# Reading a minibinder interface against an XRE-family regulator

The starting design is a 75-residue minibinder that lays two helices against its target, the XRE-family helix-turn-helix domain of a Bacteroidota DNA-binding transcriptional regulator.

Target: MPEKTFNRIKIMIVETGRSNNWLAKELGVSITTVSKWCTNTMQPTIESLFEIAAALDVDVRELLVSTKKHS

Starting design: ESALEEEIEDLEERREFFERQYKRLQRLYKKYSPKGSEEFKEILEALKENIEAQLEYIKEEIEEAEEELEEEEEE

Modelled complex:
């Protein structure tokens, strides 16, 4: 598959000063799950997106990526 | 080629995932829209638009891959 990302979870973790491990603990999921989200190997569910946004204290829309080419 | 067929299967799995997400979003919209805040409604609309864009992208990729597969089979 092309290197197309569909979420900004990795970016938002870094920008909020957190870590994958921290987010995994906060959400009650495995660090492997968080890593898969960050590498775009797996996409989070809608419910997970809301939980991630709440944990990071960001707008859930910050976790979304447009499918448009280059901004 | 088997790589092309694997690509199509992966794309179909991703499409099904987002179709399930779209249905979940419709459930959330119905459950929370009548009494939800304006901000919550805007967030649901943004999620809907993002899912629709991802489904359209996947649809285009499947169509392209299927066309390539059909050309291989006809040759």
């Amino acid at each position: 598959m092309p290197e197309k990302t569909f979420n900004r979870i990795k970016i938002m973790i870094v920008e909020t000063g957190r870590s994958n491990n921290w987010l995994a603990k906060e959400l009650g999921v495995s660090i492997t799950t968080v890593s898969k989200w960050c590498t775009n190997t797996m996409q989070p569910t809608i419910e997970s997106l809301f939980e991630i946004a709440a944990a990071l204290d960001v707008d859930v829309r910050e976790l979304l990526v447009s499918t448009k080419k280059h901004s | 080629e088997s790589a092309l067929e694997e690509e199509i299967e992966d794309l179909e799995e991703r499409r099904e995932f987002f179709e399930r997400q779209y249905k979940r979003l419709q459930r959330l919209y119905k459950k929370y829209s009548p009494k939800g805040s304006e901000e919550f409604k805007e967030i649901l609309e943004a999620l809907k638009e993002n899912i629709e864009a991802q489904l359209e992208y996947i649809k285009e990729e499947i169509e392209e891959a299927e066309e390539e597969l059909e050309e291989e089979e006809e040759e």

The first helix meets the target's Gln43, Thr45 and Ile46, while the second runs across its Phe50, Val60, Arg61, Leu64 and Phe6. Every structure and outcome here is computed, with no laboratory measurement behind it. Each candidate is compared with the parent sequence, the best design so far. Substitutions always refer to the binder.

## 1. L47I

Q: Binder Leu47 rests against the target's Phe50 and Leu64. Is L47I predicted to be beneficial, detrimental or neutral?

A: Beneficial, and it is kept. Isoleucine touches the target's Ile46, Phe50 and Val60, so its branched shape probably suits this hydrophobic patch better.

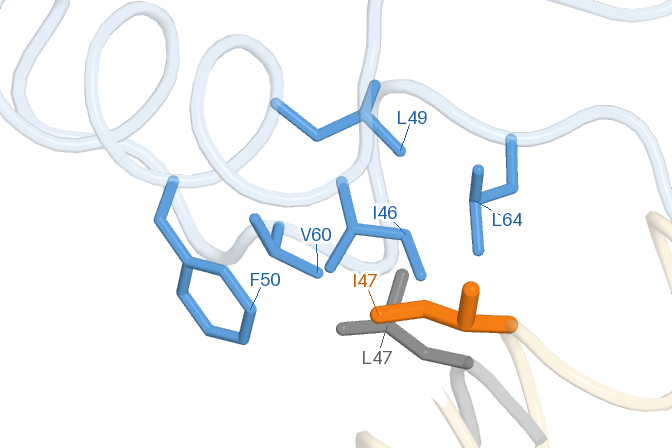
L47I beside target Ile46, Phe50, Val60 and Leu64, with the old side chain gray, the new one orange and target residues blue. Here and below, any dashes link polar atoms that lie close in one sampled model; the text follows the consensus of the predictions, so the two can differ.

## 2. L25V, I51Y, Q54M

Q: Binder Leu25 contacts the target's Ile46, Ile51 grazes it, and Gln54 meets the target's Phe6. Do these substitutions raise, lower or preserve predicted binding?

A: They roughly preserve it, so the parent stays. Met54 adds the target's Lys4, but salt bridges to its Arg61 disappear, perhaps offsetting the gain.

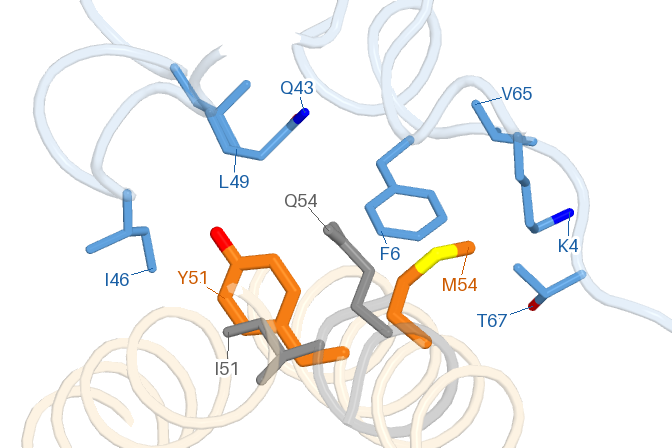
Q54M and I51Y near target Lys4, Phe6, Ile46 and Leu49.

## 3. F17L, I43R, I47V

Q: Binder Phe17 lies against the target's Gln43 and Thr45, while Ile43 and Ile47 cover the patch around its Phe50. Is predicted binding increased, decreased or unchanged?

A: Greatly decreased. The model cannot place this candidate reliably. Arginine's charge beside hydrophobic residues and the target's Arg61 is a plausible cause.

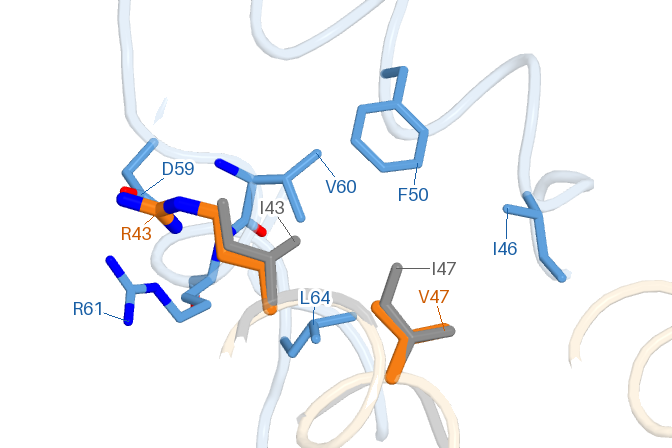
I47V and I43R laid onto the parent's pose, near target Phe50, Val60 and Arg61.

## 4. R24V, Y57W, E61M

Q: Binder Arg24 pairs with the target's Glu47, Tyr57 touches its Phe6, and Glu61 has no lasting partner. Would these substitutions strengthen the modelled grip?

A: Yes, and all are kept. Val24 trades the salt bridge for contact with the target's Ile46, and the larger Trp57 spans its Lys4 and Phe6. Either could explain the gain.

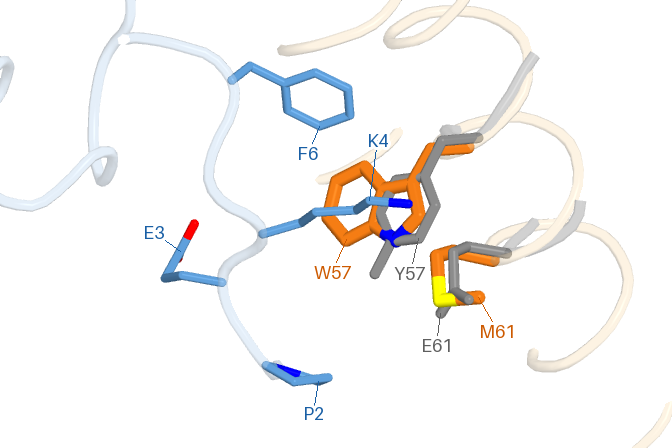
Y57W and E61M near target Glu3, Lys4 and Phe6.

## 5. F17R, E42Q, I43L

Q: Binder Phe17 touches the target's Gln43 and Thr45, Glu42 pairs with its Arg61, and Ile43 meets its Phe50, Val60 and Arg61. How is complex formation predicted to respond?

A: It is strongly disfavoured. Leu43 retains its partners, but Arg17 loses steady contact and uncharged Gln42 cannot form the salt bridge. Both losses may matter.

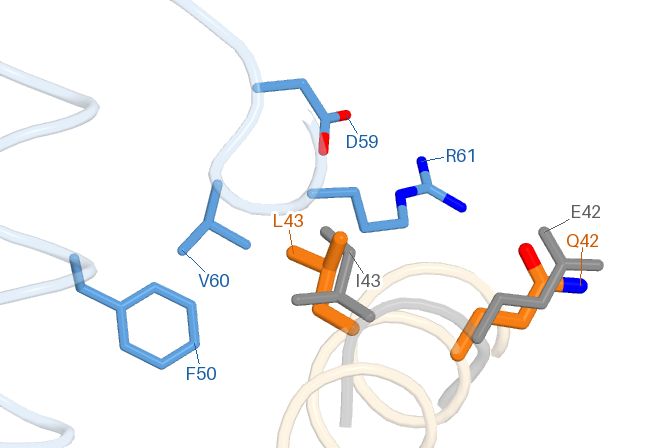
I43L and E42Q near target Phe50, Val60 and Arg61.

## 6. F17H, E49D

Q: Binder Phe17 covers the target's Gln43 and Thr45, and Glu49 pairs with its Lys68. Would ordering this candidate be expected to give a better binder?

A: No, a worse one is predicted. His17 exchanges packing for a hydrogen bond to the backbone of target Gln43, and the shorter Asp49 seems unable to hold the salt bridge.

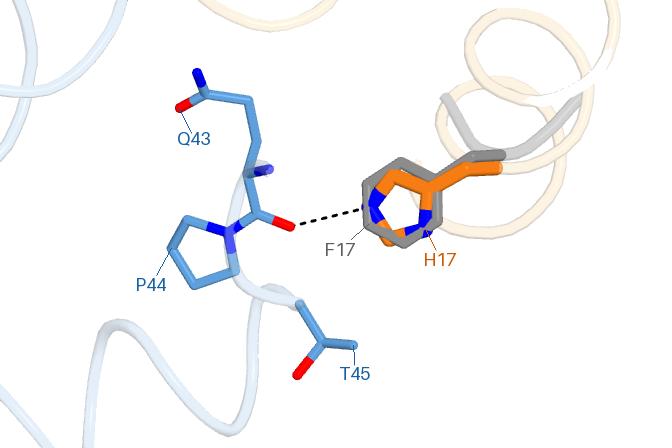
F17H beside target Gln43, Pro44 and Thr45.

## 7. E7K, Q21L, E49D

Q: Binder Glu7 touches the target's Met1, Gln21 hydrogen-bonds to its Ile46 backbone, and Glu49 pairs with its Lys68. Which predicted label fits: beneficial, detrimental or neutral?

A: Severely detrimental, with no dependable placement of the binder. Leucine's side chain cannot hydrogen-bond, which may contribute, though no substitution is isolated.

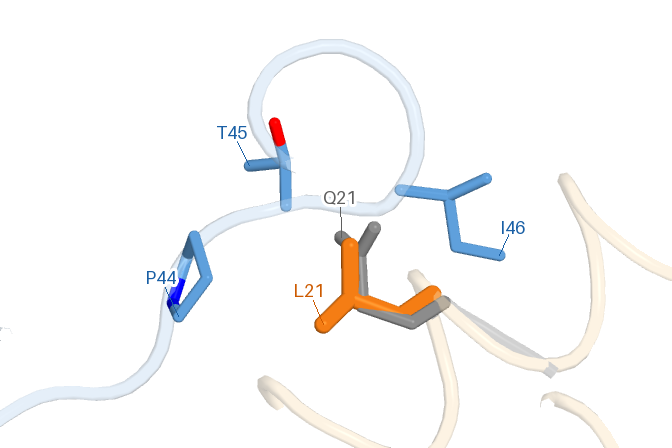
Q21L laid onto the parent's pose, beside target Pro44, Thr45 and Ile46.

## 8. V24I, A46V

Q: Binder Val24 contacts the target's Ile46, and Ala46 its Arg61. Does enlarging both raise, lower or preserve predicted binding?

A: It roughly preserves it, and the parent stays. Both keep the same partners, so the extra bulk apparently adds little.

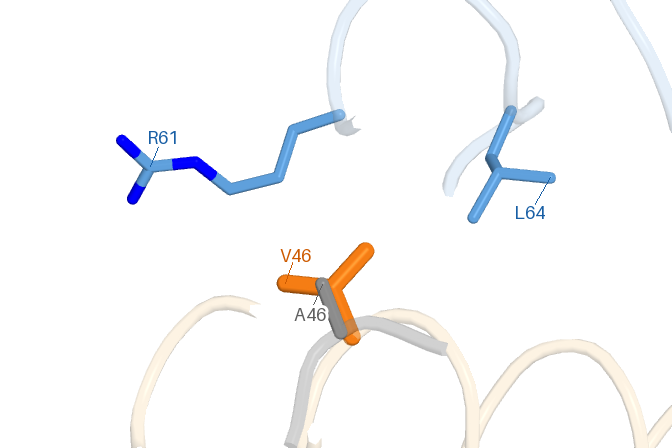
A46V near target Arg61 and Leu64.

## 9. E7Q, A46V

Q: Binder Glu7 sits against the target's Met1, and Ala46 against its Arg61. Is predicted binding increased, decreased or unchanged?

A: Increased, and both are kept. Their partners stay the same, leaving the gain unexplained. Since A46V also appeared in the neutral candidate 8, removing the charge at binder position 7 may help.

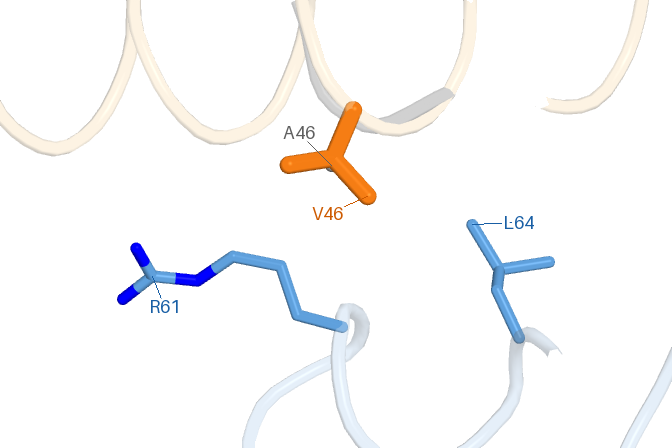
A46V beside target Arg61 and Leu64.

## 10. I43D, I47F

Q: Binder Ile43 and Ile47 flank the target's Phe50. Would these substitutions tighten the modelled grip?

A: No, they weaken it. Phe47 reaches more hydrophobic residues and Asp43 pairs with the target's Arg61, but Asp43 also leaves its Phe50 and approaches its like-charged Asp59. That repulsion, or crowding by phenylalanine, may outweigh the gains.

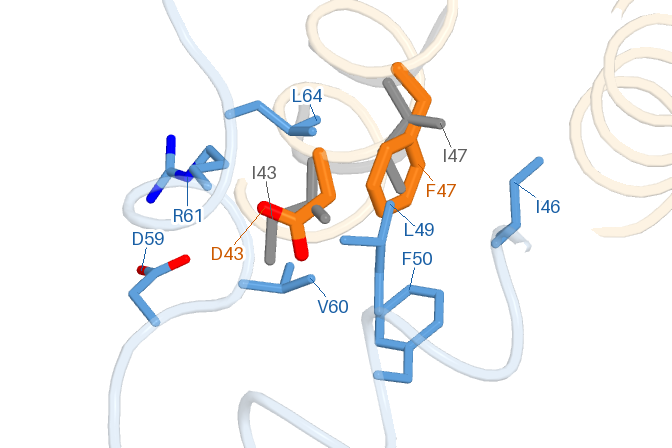
I47F and I43D near target Ile46, Phe50, Asp59 and Arg61.

## 11. L25N

Q: Binder Leu25 leans on the target's Ile46. What is predicted for complex formation with L25N?

A: It is essentially unaffected, so the parent stays. Asparagine still touches that residue, suggesting this position need not be hydrophobic.

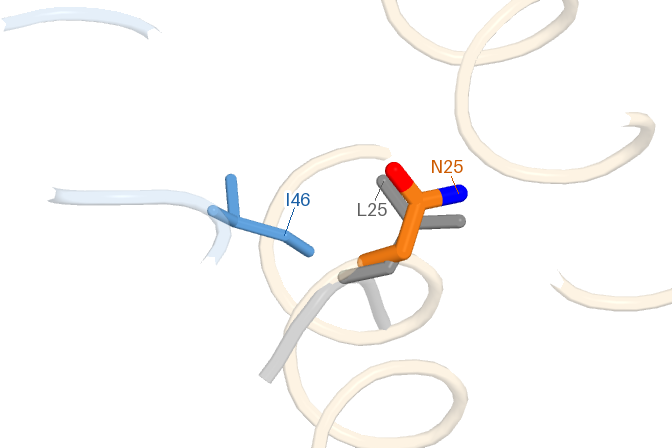
L25N beside target Ile46.

## 12. E1M, L25N, F40M

Q: Binder Glu1 has no steady partner, Leu25 touches the target's Ile46, and Phe40 its Phe50. Should an order for this candidate yield a better predicted binder?

A: Yes, and it becomes the parent. Partners are unchanged. L25N alone was neutral, so flexible Met40 may fit better against the target's Phe50, though E1M cannot be excluded.

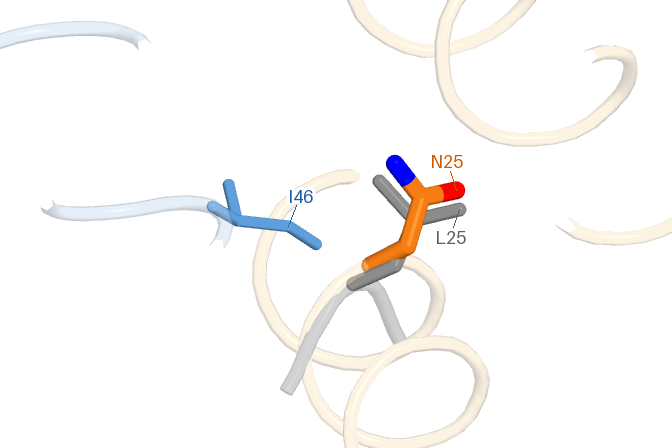
L25N next to target Ile46.

## 13. F18V, A65T

Q: Binder Phe18 touches the target's Gln43, while Ala65 makes no regular contact. Is this pair predicted to be beneficial, detrimental or neutral?

A: Beneficial, and both carry forward. Neither new residue steadily touches the target, so contacts do not explain the improvement.

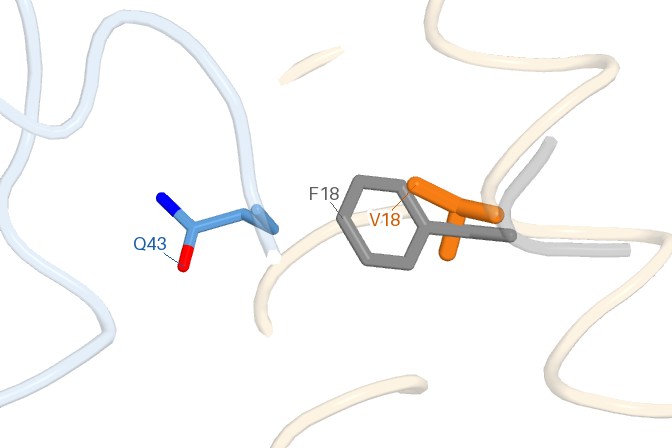
F18V near target Gln43.

## 14. L11F, Q21Y, V24W

Q: Binder Leu11 contacts the target's Met1, Gln21 bonds to its Ile46 backbone, and Val24 touches that residue. Do these aromatics raise, lower or preserve predicted binding?

A: They lower it sharply. The hydrogen bond vanishes, Trp24 only skims the target's Ile46, and binder Phe11 and Phe17 lose contact. The rings probably keep the first helix from seating.

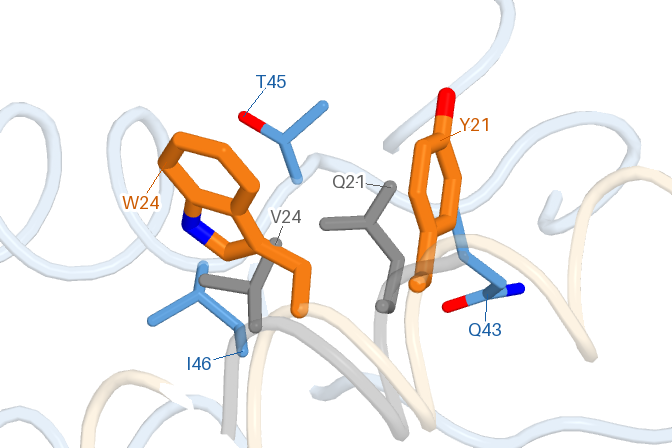
Q21Y and V24W near target Gln43, Thr45 and Ile46.

## 15. N50I, W57M

Q: Binder Asn50 touches the target's Leu64 and hydrogen-bonds to its Phe6 backbone, while Trp57 covers its Glu3, Lys4 and Phe6. Is predicted binding increased, decreased or unchanged?

A: Greatly decreased. Ile50 meets the target's Leu64 and Val65 but forfeits the hydrogen bond, and Met57 retains only its Phe6. Both probably loosen the hold on the target's N-terminal loop.

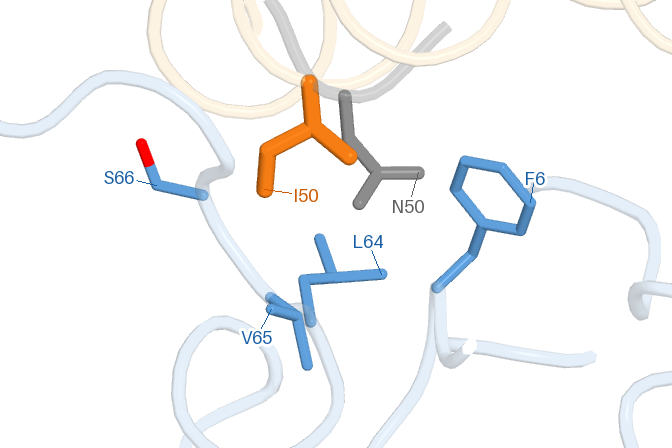
N50I near target Phe6, Leu64 and Val65.

## 16. K41V, L55Y, E75Q

Q: Binder Lys41, Leu55 and Glu75 all lack steady target contacts. Would replacing them strengthen the modelled grip?

A: Yes, and all are kept. The replacements also make no steady contact. The target's Ile46 gains binder Ile51 and loses Asn25, but the cause remains unclear.

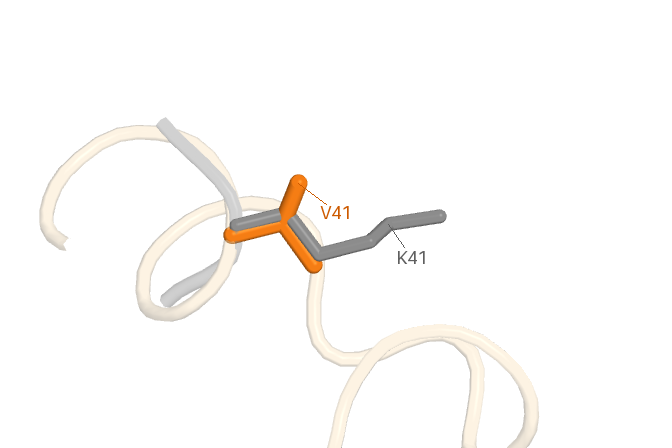
K41V, with no target residue close enough to draw.

## 17. Y22M, N25L, P34K

Q: Binder Asn25 brushes the target's Ile46, while Tyr22 and Pro34 have no consistent partner. How is complex formation predicted to change?

A: Hardly at all, so the parent stays. Leu25 restores fuller contact and binder Glu42 loses its salt bridge. Position 25 again looks tolerant.

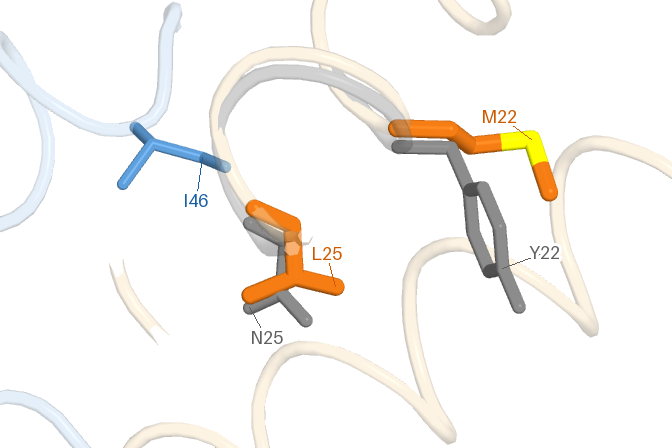
N25L and Y22M near target Ile46.

## 18. F17L, Q21N

Q: Binder Phe17 lies along the target's Gln43, Pro44 and Thr45, and Gln21 bonds to its Ile46 backbone. Would ordering this pair give a better predicted binder?

A: No, an equivalent one, and the parent stays. Leu17 makes only light contact, but Asn21 hydrogen-bonds to the backbone of both target Pro44 and Ile46, possibly compensating.

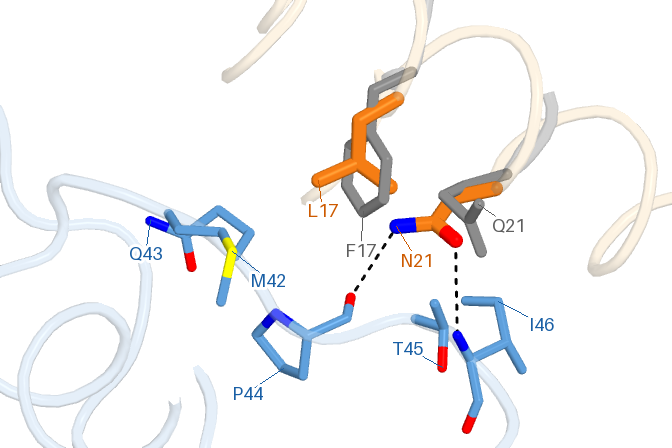
Q21N and F17L beside target Gln43, Pro44, Thr45 and Ile46.

## What this target wants

The best design is candidate 16, which accumulates the substitutions from candidates 1, 4, 9, 12, 13 and 16. Its interface is confidently modelled, and it is predicted to bind far better than the start.

Final design: MSALEEQIEDLEERREFVERQYKVNQRLYKKYSPKGSEEMVEILEVIKENIEAQYEWIKEMIEETEEELEEEEEQ

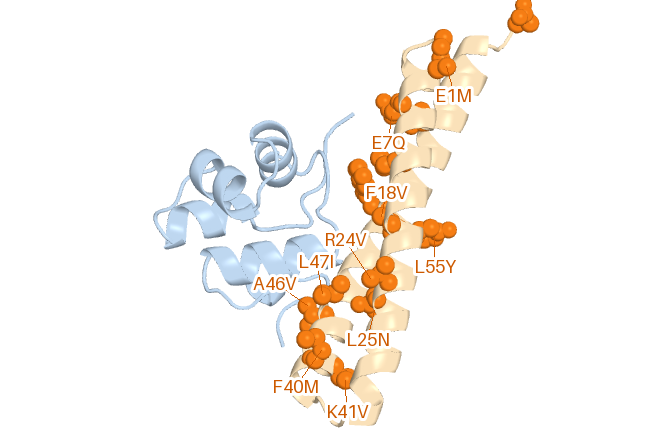
The final complex, with the target pale blue, the binder pale orange and side chains that differ from the start as orange spheres.

The predictions favour a hydrophobic centre, with binder Met40, Ile43 and Ile47 around the target's Phe50 and a modest aliphatic residue at binder position 24 against its Ile46. They favour amides at binder positions 21 and 50, which can hydrogen-bond to exposed target backbone. At the edges, they favour binder Phe17 over the target's Gln43 to Thr45, Trp57 over its Lys4 and Phe6, and Glu42 and Glu49 reaching its Arg61 and Lys68. Binder position 25 is forgiving.

The changes to avoid are inferred from candidates with several substitutions. On the binder, the predictions disfavour charge at position 43, polar or charged residues at 17, shortening Glu49, bulky rings at 21 and 24, and replacing either amide with a hydrophobic side chain.